# A nanobody against a YebG family protein

An aspartate stands on one helix of this target, a YebG family protein from Desulfobacterales, with glutamates and another aspartate close by. Hydrophobic side chains and a short stretch of strand border this acidic patch.

Target: MAVEVRYHVIRNGKEVGMYTSKKEADEHDKMLDIAEKLFVFIGKAENVDIKEDSLDELTVYLSRNREEVIRILKNIKPKMPQAKAAASGIDDDKKAEDKPGKGKKK

Starting nanobody: QVQLVETGGGLVQAGGSLRLSCVASGGTSSIYSMGWFRQAPGKERDFVAGIFIAFDRTYYQDSVKGRFTISRDNAKNTVYLQMNSLKPEDTAVYYCKAHAFGRSYYEPPYYVWGRGTLVTVSS

In silico complex, binder last:
Amino acid sequence: MAVEVRYHVIRNGKEVGMYTSKKEADEHDKMLDIAEKLFVFIGKAENVDIKEDSLDELTVYLSRNREEVIRILKNIKPKMPQAKAAASGIDDDKKAEDKPGKGKKK
Amino acid sequence: QVQLVETGGGLVQAGGSLRLSCVASGGTSSIYSMGWFRQAPGKERDFVAGIFIAFDRTYYQDSVKGRFTISRDNAKNTVYLQMNSLKPEDTAVYYCKAHAFGRSYYEPPYYVWGRGTLVTVSS
């Protein structure tokens, strides 16, 4: 028998995510916090007719991609699309998660 | 993967009521939004009502406000559509839709449709 640890993300008494990694659960929870704040902020926009159900989906999208959104807002060149660069398909999942940890400048 | 099954459709007289149910299964802990759409013959699939579970918000198409009520069972991944004061114009196949987060935070969210349930409102 093995012990499994699971991290549940709860909003308004309802589960909206479950992860085996605390880091992923914390990131998910932070994403939802930011999405909720974005909903309020964008909802203040005048002369913009956005259906509120679409706004919810949009704010989740923006929050999940907030690093890219920040680059856009700072007018920093976007990263190259990687769809073509990943033509070989799936590689090792752990390879994408394990940063080299080689002690770069910071 | 999440799967959806709708029930509760049928034939009803104008002015009558029906209650639709949509039961979700298969990894339902990641569902963050559920809703109802409908497709009348010769028309595109159109939004009816939805609940954004993560923030507990509900939405309605203008033509159904005051007549239809969406609700969710707190303990279940079941969504209901109570349809009152039905009109012949409400005749359509009603589809349930759900949006879910992936198993990993880094996987994109996805959505699924149910198979639909037919609602016919006769005059």

Each effect described here reflects how a predicted structure is rated at its interface, so structures and outcomes alike are computed, not measured. Numbering is sequential along each chain, rather than by an antibody scheme.

At the start, the binder's CDR2 covers that aspartate, target D56, while CDR1 reaches target E15, G17 and E57, and CDR3 extends from target E24 to R64. Edits always refer to the binder, and each variant is compared with the working design, the best so far.

## F52W/F55V

With F52W/F55V in CDR2, the modelled interaction gets weaker. F52 lies against target D56, E57 and V60, whereas tryptophan moves toward A35, E36 and F39. The smaller V55 keeps target E36 but loses L32 and A35. The pose shifts, and neither edit can be blamed alone.

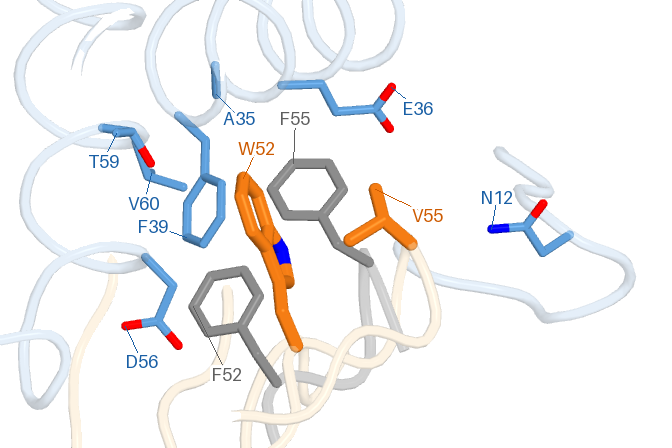
F52W/F55V near target A35, E36, F39 and D56, with old side chains gray, new ones orange and target residues blue. These views use one predicted model apiece and draw its polar contacts as dashes; only those that persist from model to model count as bonds in the text.

## Y32H/F55R

Y32H/F55R performs about equally in silico. In a shifted pose, histidine in CDR1 exchanges a hydrogen bond to target E57 for contact with V60. R55 gives up target L32 but forms salt bridges with E36 and D56, so gains and losses may cancel.

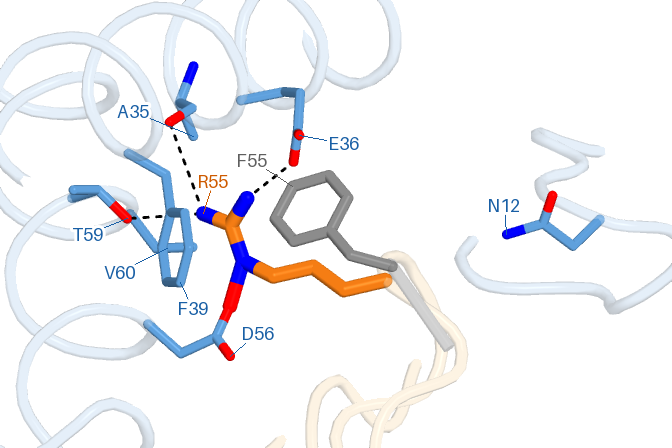
F55R beside target A35, E36, D56 and T59.

## Y59R

Y59R leaves the modelled interaction essentially unchanged. In CDR2, arginine preserves tyrosine's hydrogen bond to the backbone of target E52 but loses D53 and D56. Despite the acidic surroundings, it forms no salt bridge.

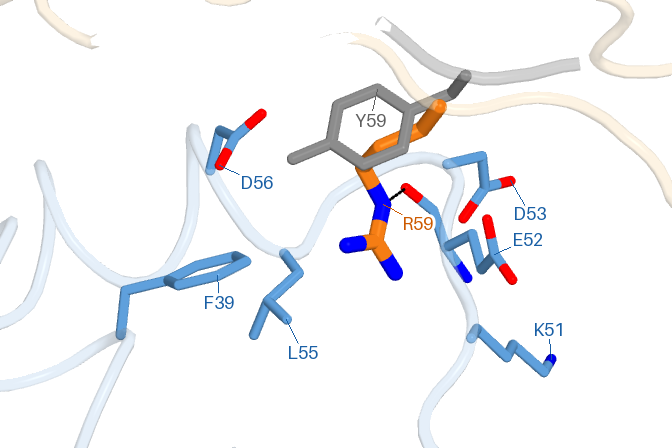
Y59R among target E52, D53 and D56.

## R57S/P109E

R57S/P109E is predicted to destabilize the complex. Serine in CDR2 still touches target F39 but cannot maintain arginine's salt bridge to D56. In CDR3, E109 gains one with target R64, evidently too little to offset the pair's cost.

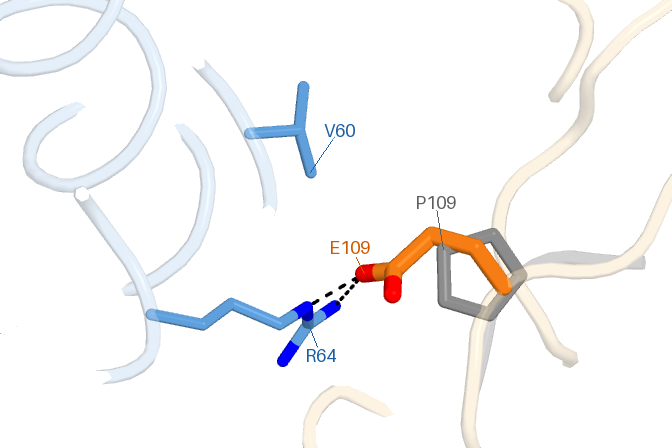
P109E next to target V60 and R64.

## P108D

P108D is expected to bind about as well as the working design. Proline and aspartate both merely graze target R64 from CDR3, so the new charge finds no firm partner.

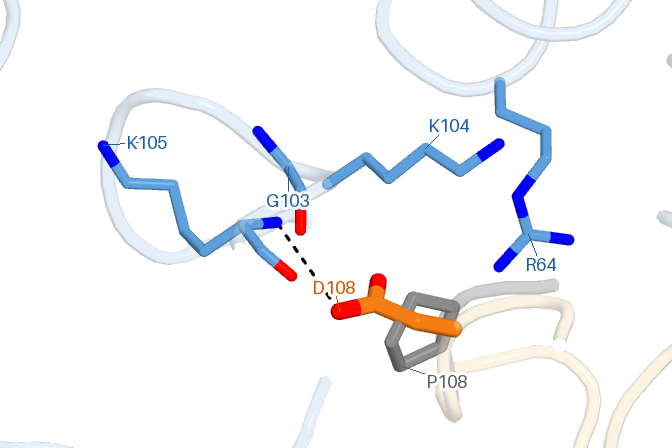
P108D near target R64.

## F52N/Y59N

Predicted stability holds steady with F52N/Y59N. N52 loses target E57 and V60 but hydrogen-bonds to D56, perhaps replacing the bond that Y59 supplied. N59 retains only target E52. Both rings appear dispensable in this combination.

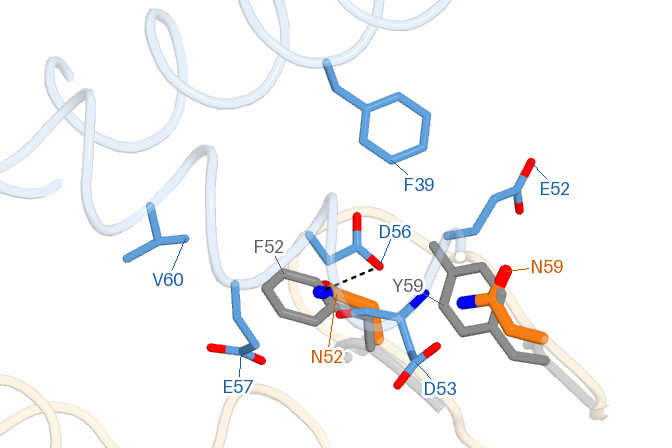
F52N/Y59N around target E52, D53, D56 and E57.

## R57W

R57W is expected to be a much weaker binder. Arginine rests against target F39 while pairing with D56, and tryptophan replaces that charge with rigid bulk. The variant cannot be placed reliably on the target, so its contacts are unknown.

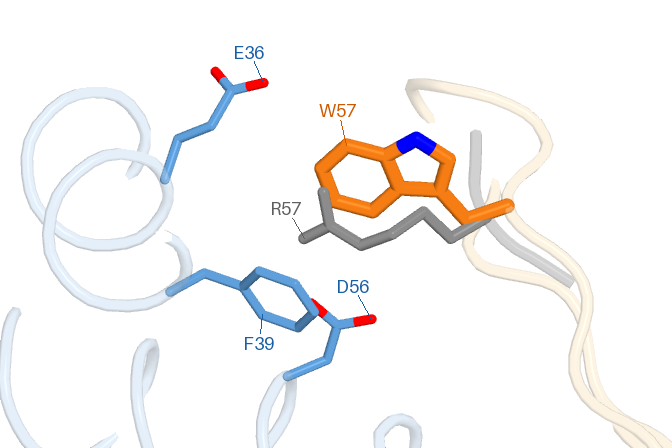
R57W, laid onto the earlier pose, near target E36, F39 and D56.

## Y59H

Y59H makes little difference in silico. Histidine keeps contact with target E52 and D53 and the hydrogen bond to D56, reproducing much of what tyrosine does.

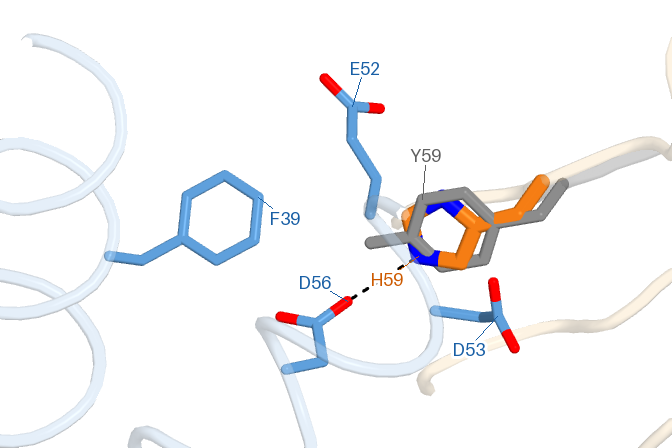
Y59H facing target E52, D53 and D56.

## I31K/F52L

I31K/F52L underperforms in silico. Position 31 in CDR1 stays marginal, brushing target V16. Leucine keeps target D56 but loses E57 and V60 without offering asparagine's hydrogen bond. Binder S29 also leaves the target's strand, so the cause remains uncertain.

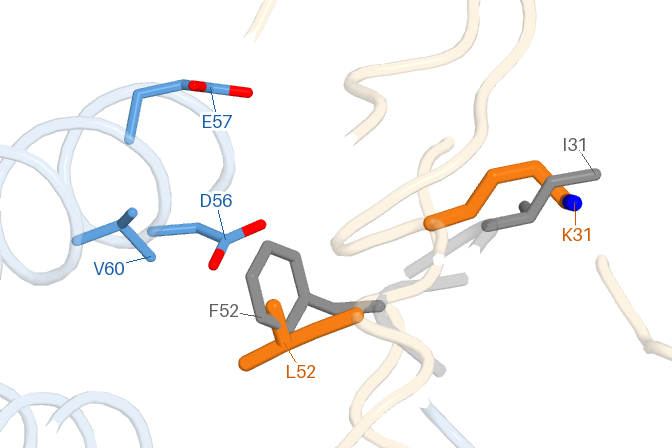
I31K/F52L, with target D56, E57 and V60.

## S29Y

S29Y has no appreciable effect on the modelled interaction. Either residue in CDR1 touches target E15 and bonds to G17 backbone to backbone, an arrangement that needs no particular side chain.

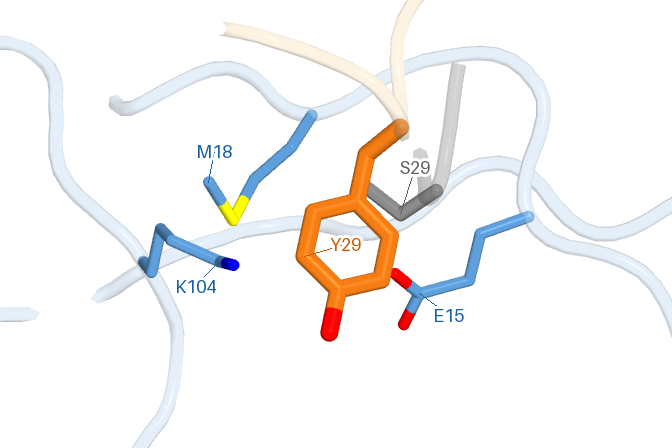
S29Y near target E15 and M18.

## G102P

G102P is predicted to stabilize the complex and joins the working design. Both glycine and proline only skim target Y19, so contacts do not explain the gain. Proline restricts backbone motion and may hold CDR3 in a suitable shape.

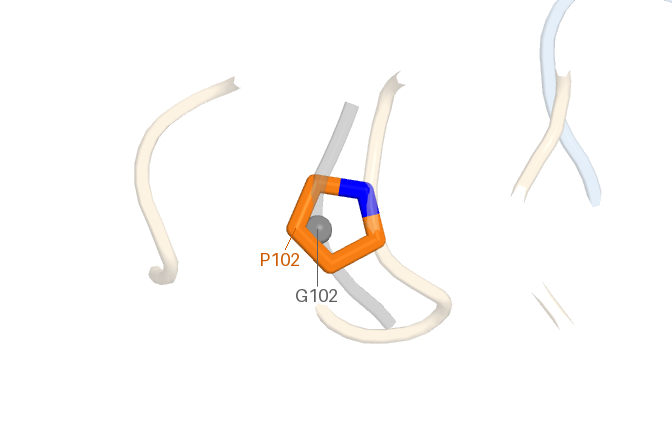
G102P, with no target residue close enough to be drawn.

## H99R/E107I

With H99R/E107I in CDR3, the modelled interaction gets stronger, and both edits are carried forward. Arginine turns histidine's hydrogen bond with target E57 into a salt bridge. I107 loses a backbone hydrogen bond to target R64 but removes a negative charge. Both changes plausibly suit an acidic site, though neither is tested alone.

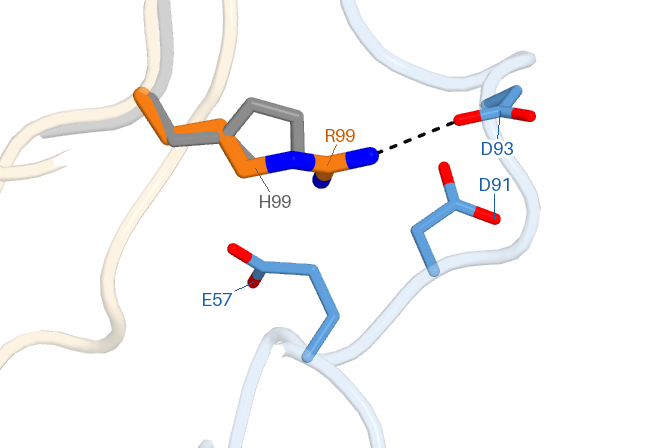
H99R near target E57, D91 and D93, with the old binder laid onto the new pose.

## F52I/R57I

F52I/R57I greatly underperforms the updated working design in silico. F52 and R57 both engage target D56, but neither isoleucine holds a lasting contact, and the pose shifts. Branched hydrocarbons are probably poor partners for this carboxylate.

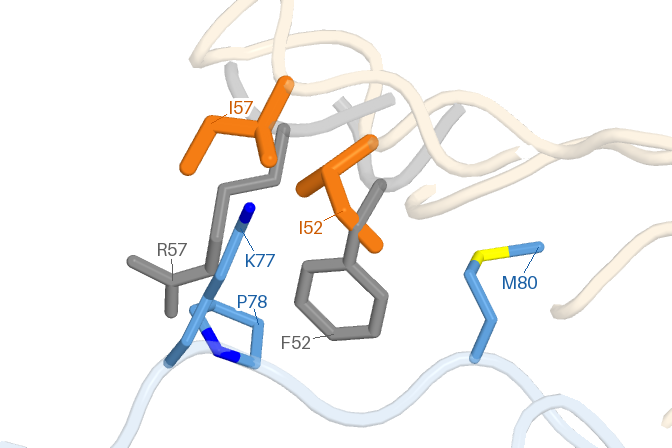
F52I/R57I, with target K77, P78 and M80 and the old binder laid onto the new pose.

## F52R

F52R is expected to be neither a stronger nor a weaker binder. Arginine adds contact with target F39 and a salt bridge to D56, but binder R57 and Y59 lose their bonds to that aspartate. The edit seems to swap its partners without a net gain.

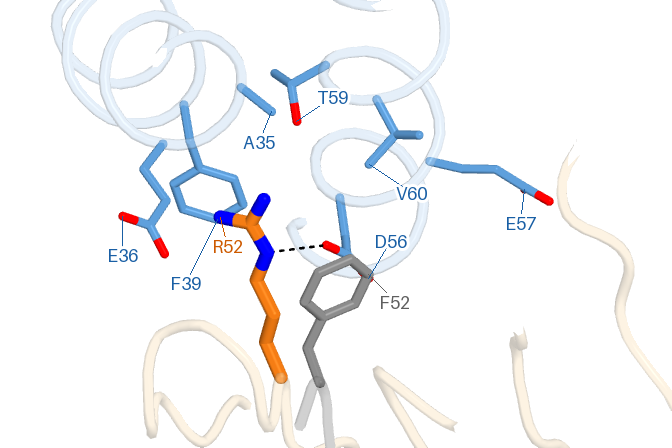
F52R beside target F39 and D56.

## F55R/R103F

F55R/R103F is predicted to destabilize the complex severely. R55 trades target L32, A35 and E36 for a salt bridge to D56. In CDR3, F103 keeps target M18 but forfeits the salt bridge that R103 now makes with E15, and CDR1 loses strand contacts. Because F55R was tolerated earlier, R103F is suspect, although the background differs.

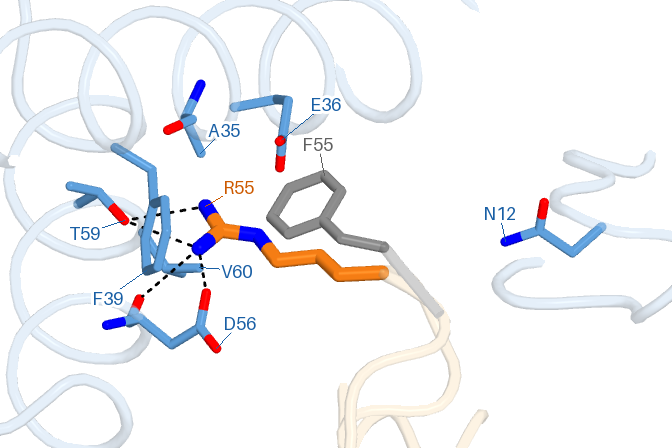
F55R among target A35, E36, F39 and D56.

## P109I

The modelled interaction becomes much weaker with P109I. Both side chains lie against target R64, so local contacts explain little. Binder S30, Y32 and D56 lose contacts elsewhere, suggesting that proline helps position the nanobody through the shape of CDR3.

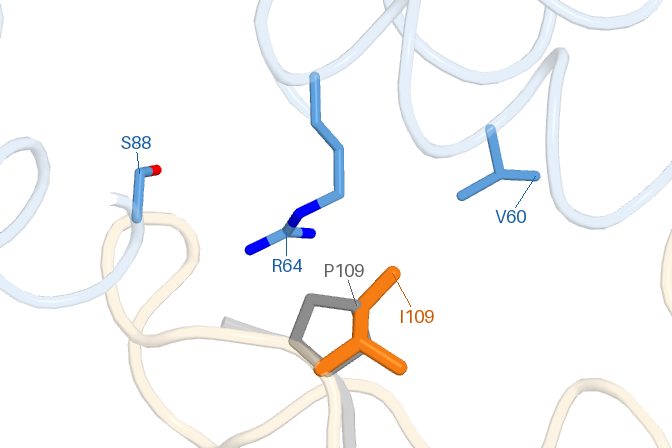
P109I next to target V60 and R64.

## Y59M/S104D

Y59M/S104D roughly matches the working design in silico. Methionine covers target E52, D53 and D56 without tyrosine's hydrogen bond. In CDR3, D104 loses serine's bond to target E24, and binder Y105 and Y106 shed some contacts. New contacts from binder S30, F52 and N74 may compensate.

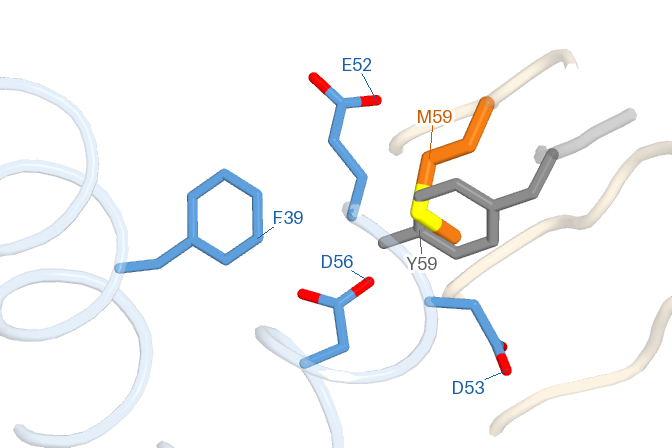
Y59M against target E52, D53 and D56.

## Y32W

Y32W is expected to be a far weaker binder. Tryptophan keeps target V16 and reaches V60 but loses tyrosine's hydrogen bond to E57. The pose shifts, and binder R103 separates from target E15. Since histidine also lost the E57 bond in a tolerated pair, bulk may be the greater problem.

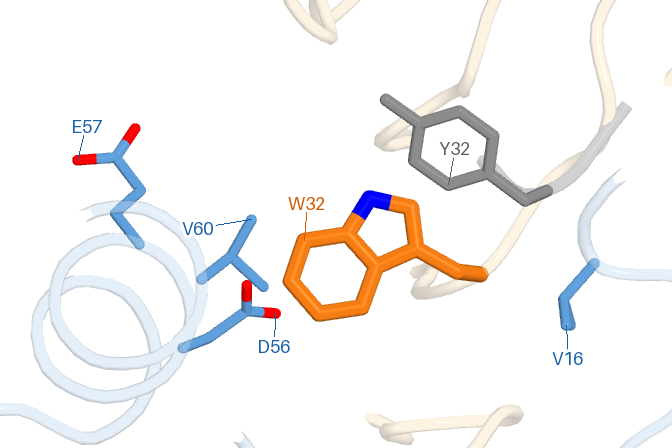
Y32W among target V16, D56, E57 and V60.

## What the target wants

The best design carries H99R/G102P/E107I. Its interface is confidently modelled, and it is predicted to bind much more strongly than the starting nanobody.

Final nanobody: QVQLVETGGGLVQAGGSLRLSCVASGGTSSIYSMGWFRQAPGKERDFVAGIFIAFDRTYYQDSVKGRFTISRDNAKNTVYLQMNSLKPEDTAVYYCKARAFPRSYYIPPYYVWGRGTLVTVSS

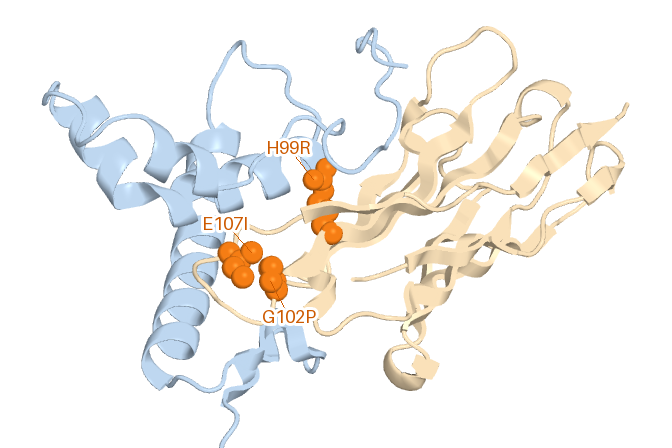
The final complex, with the target pale blue, the binder pale orange and side chains that differ from the start as orange spheres.

The predictions favor arginines opposite the target's acids: binder R57 at D56, R99 at E57 and R103 at E15. Every variant lacking R57 fares worse, while the evidence for R99 and R103 comes from paired edits. Extra arginine at binder position 52 or 59 brings no gain.

Aromatic binder residues cover much of the remaining site. Y32 spans target V16 and E57, and F55 meets L32 and A35. F101 and Y105, never edited, lie across target H28 and M31. The models also favor prolines at binder positions 102 and 109, probably for loop shape, and accept isoleucine at 107.

Binder positions 29, 59 and 108 tolerate the substitutions tried. Position 52 accepts phenylalanine or a hydrogen-bond partner for target D56, whereas tryptophan, leucine and isoleucine there appear only in pairs predicted to bind more weakly. The clearest edits to avoid, by these predictions, are tryptophan at binder position 32 or 57 and isoleucine at 109.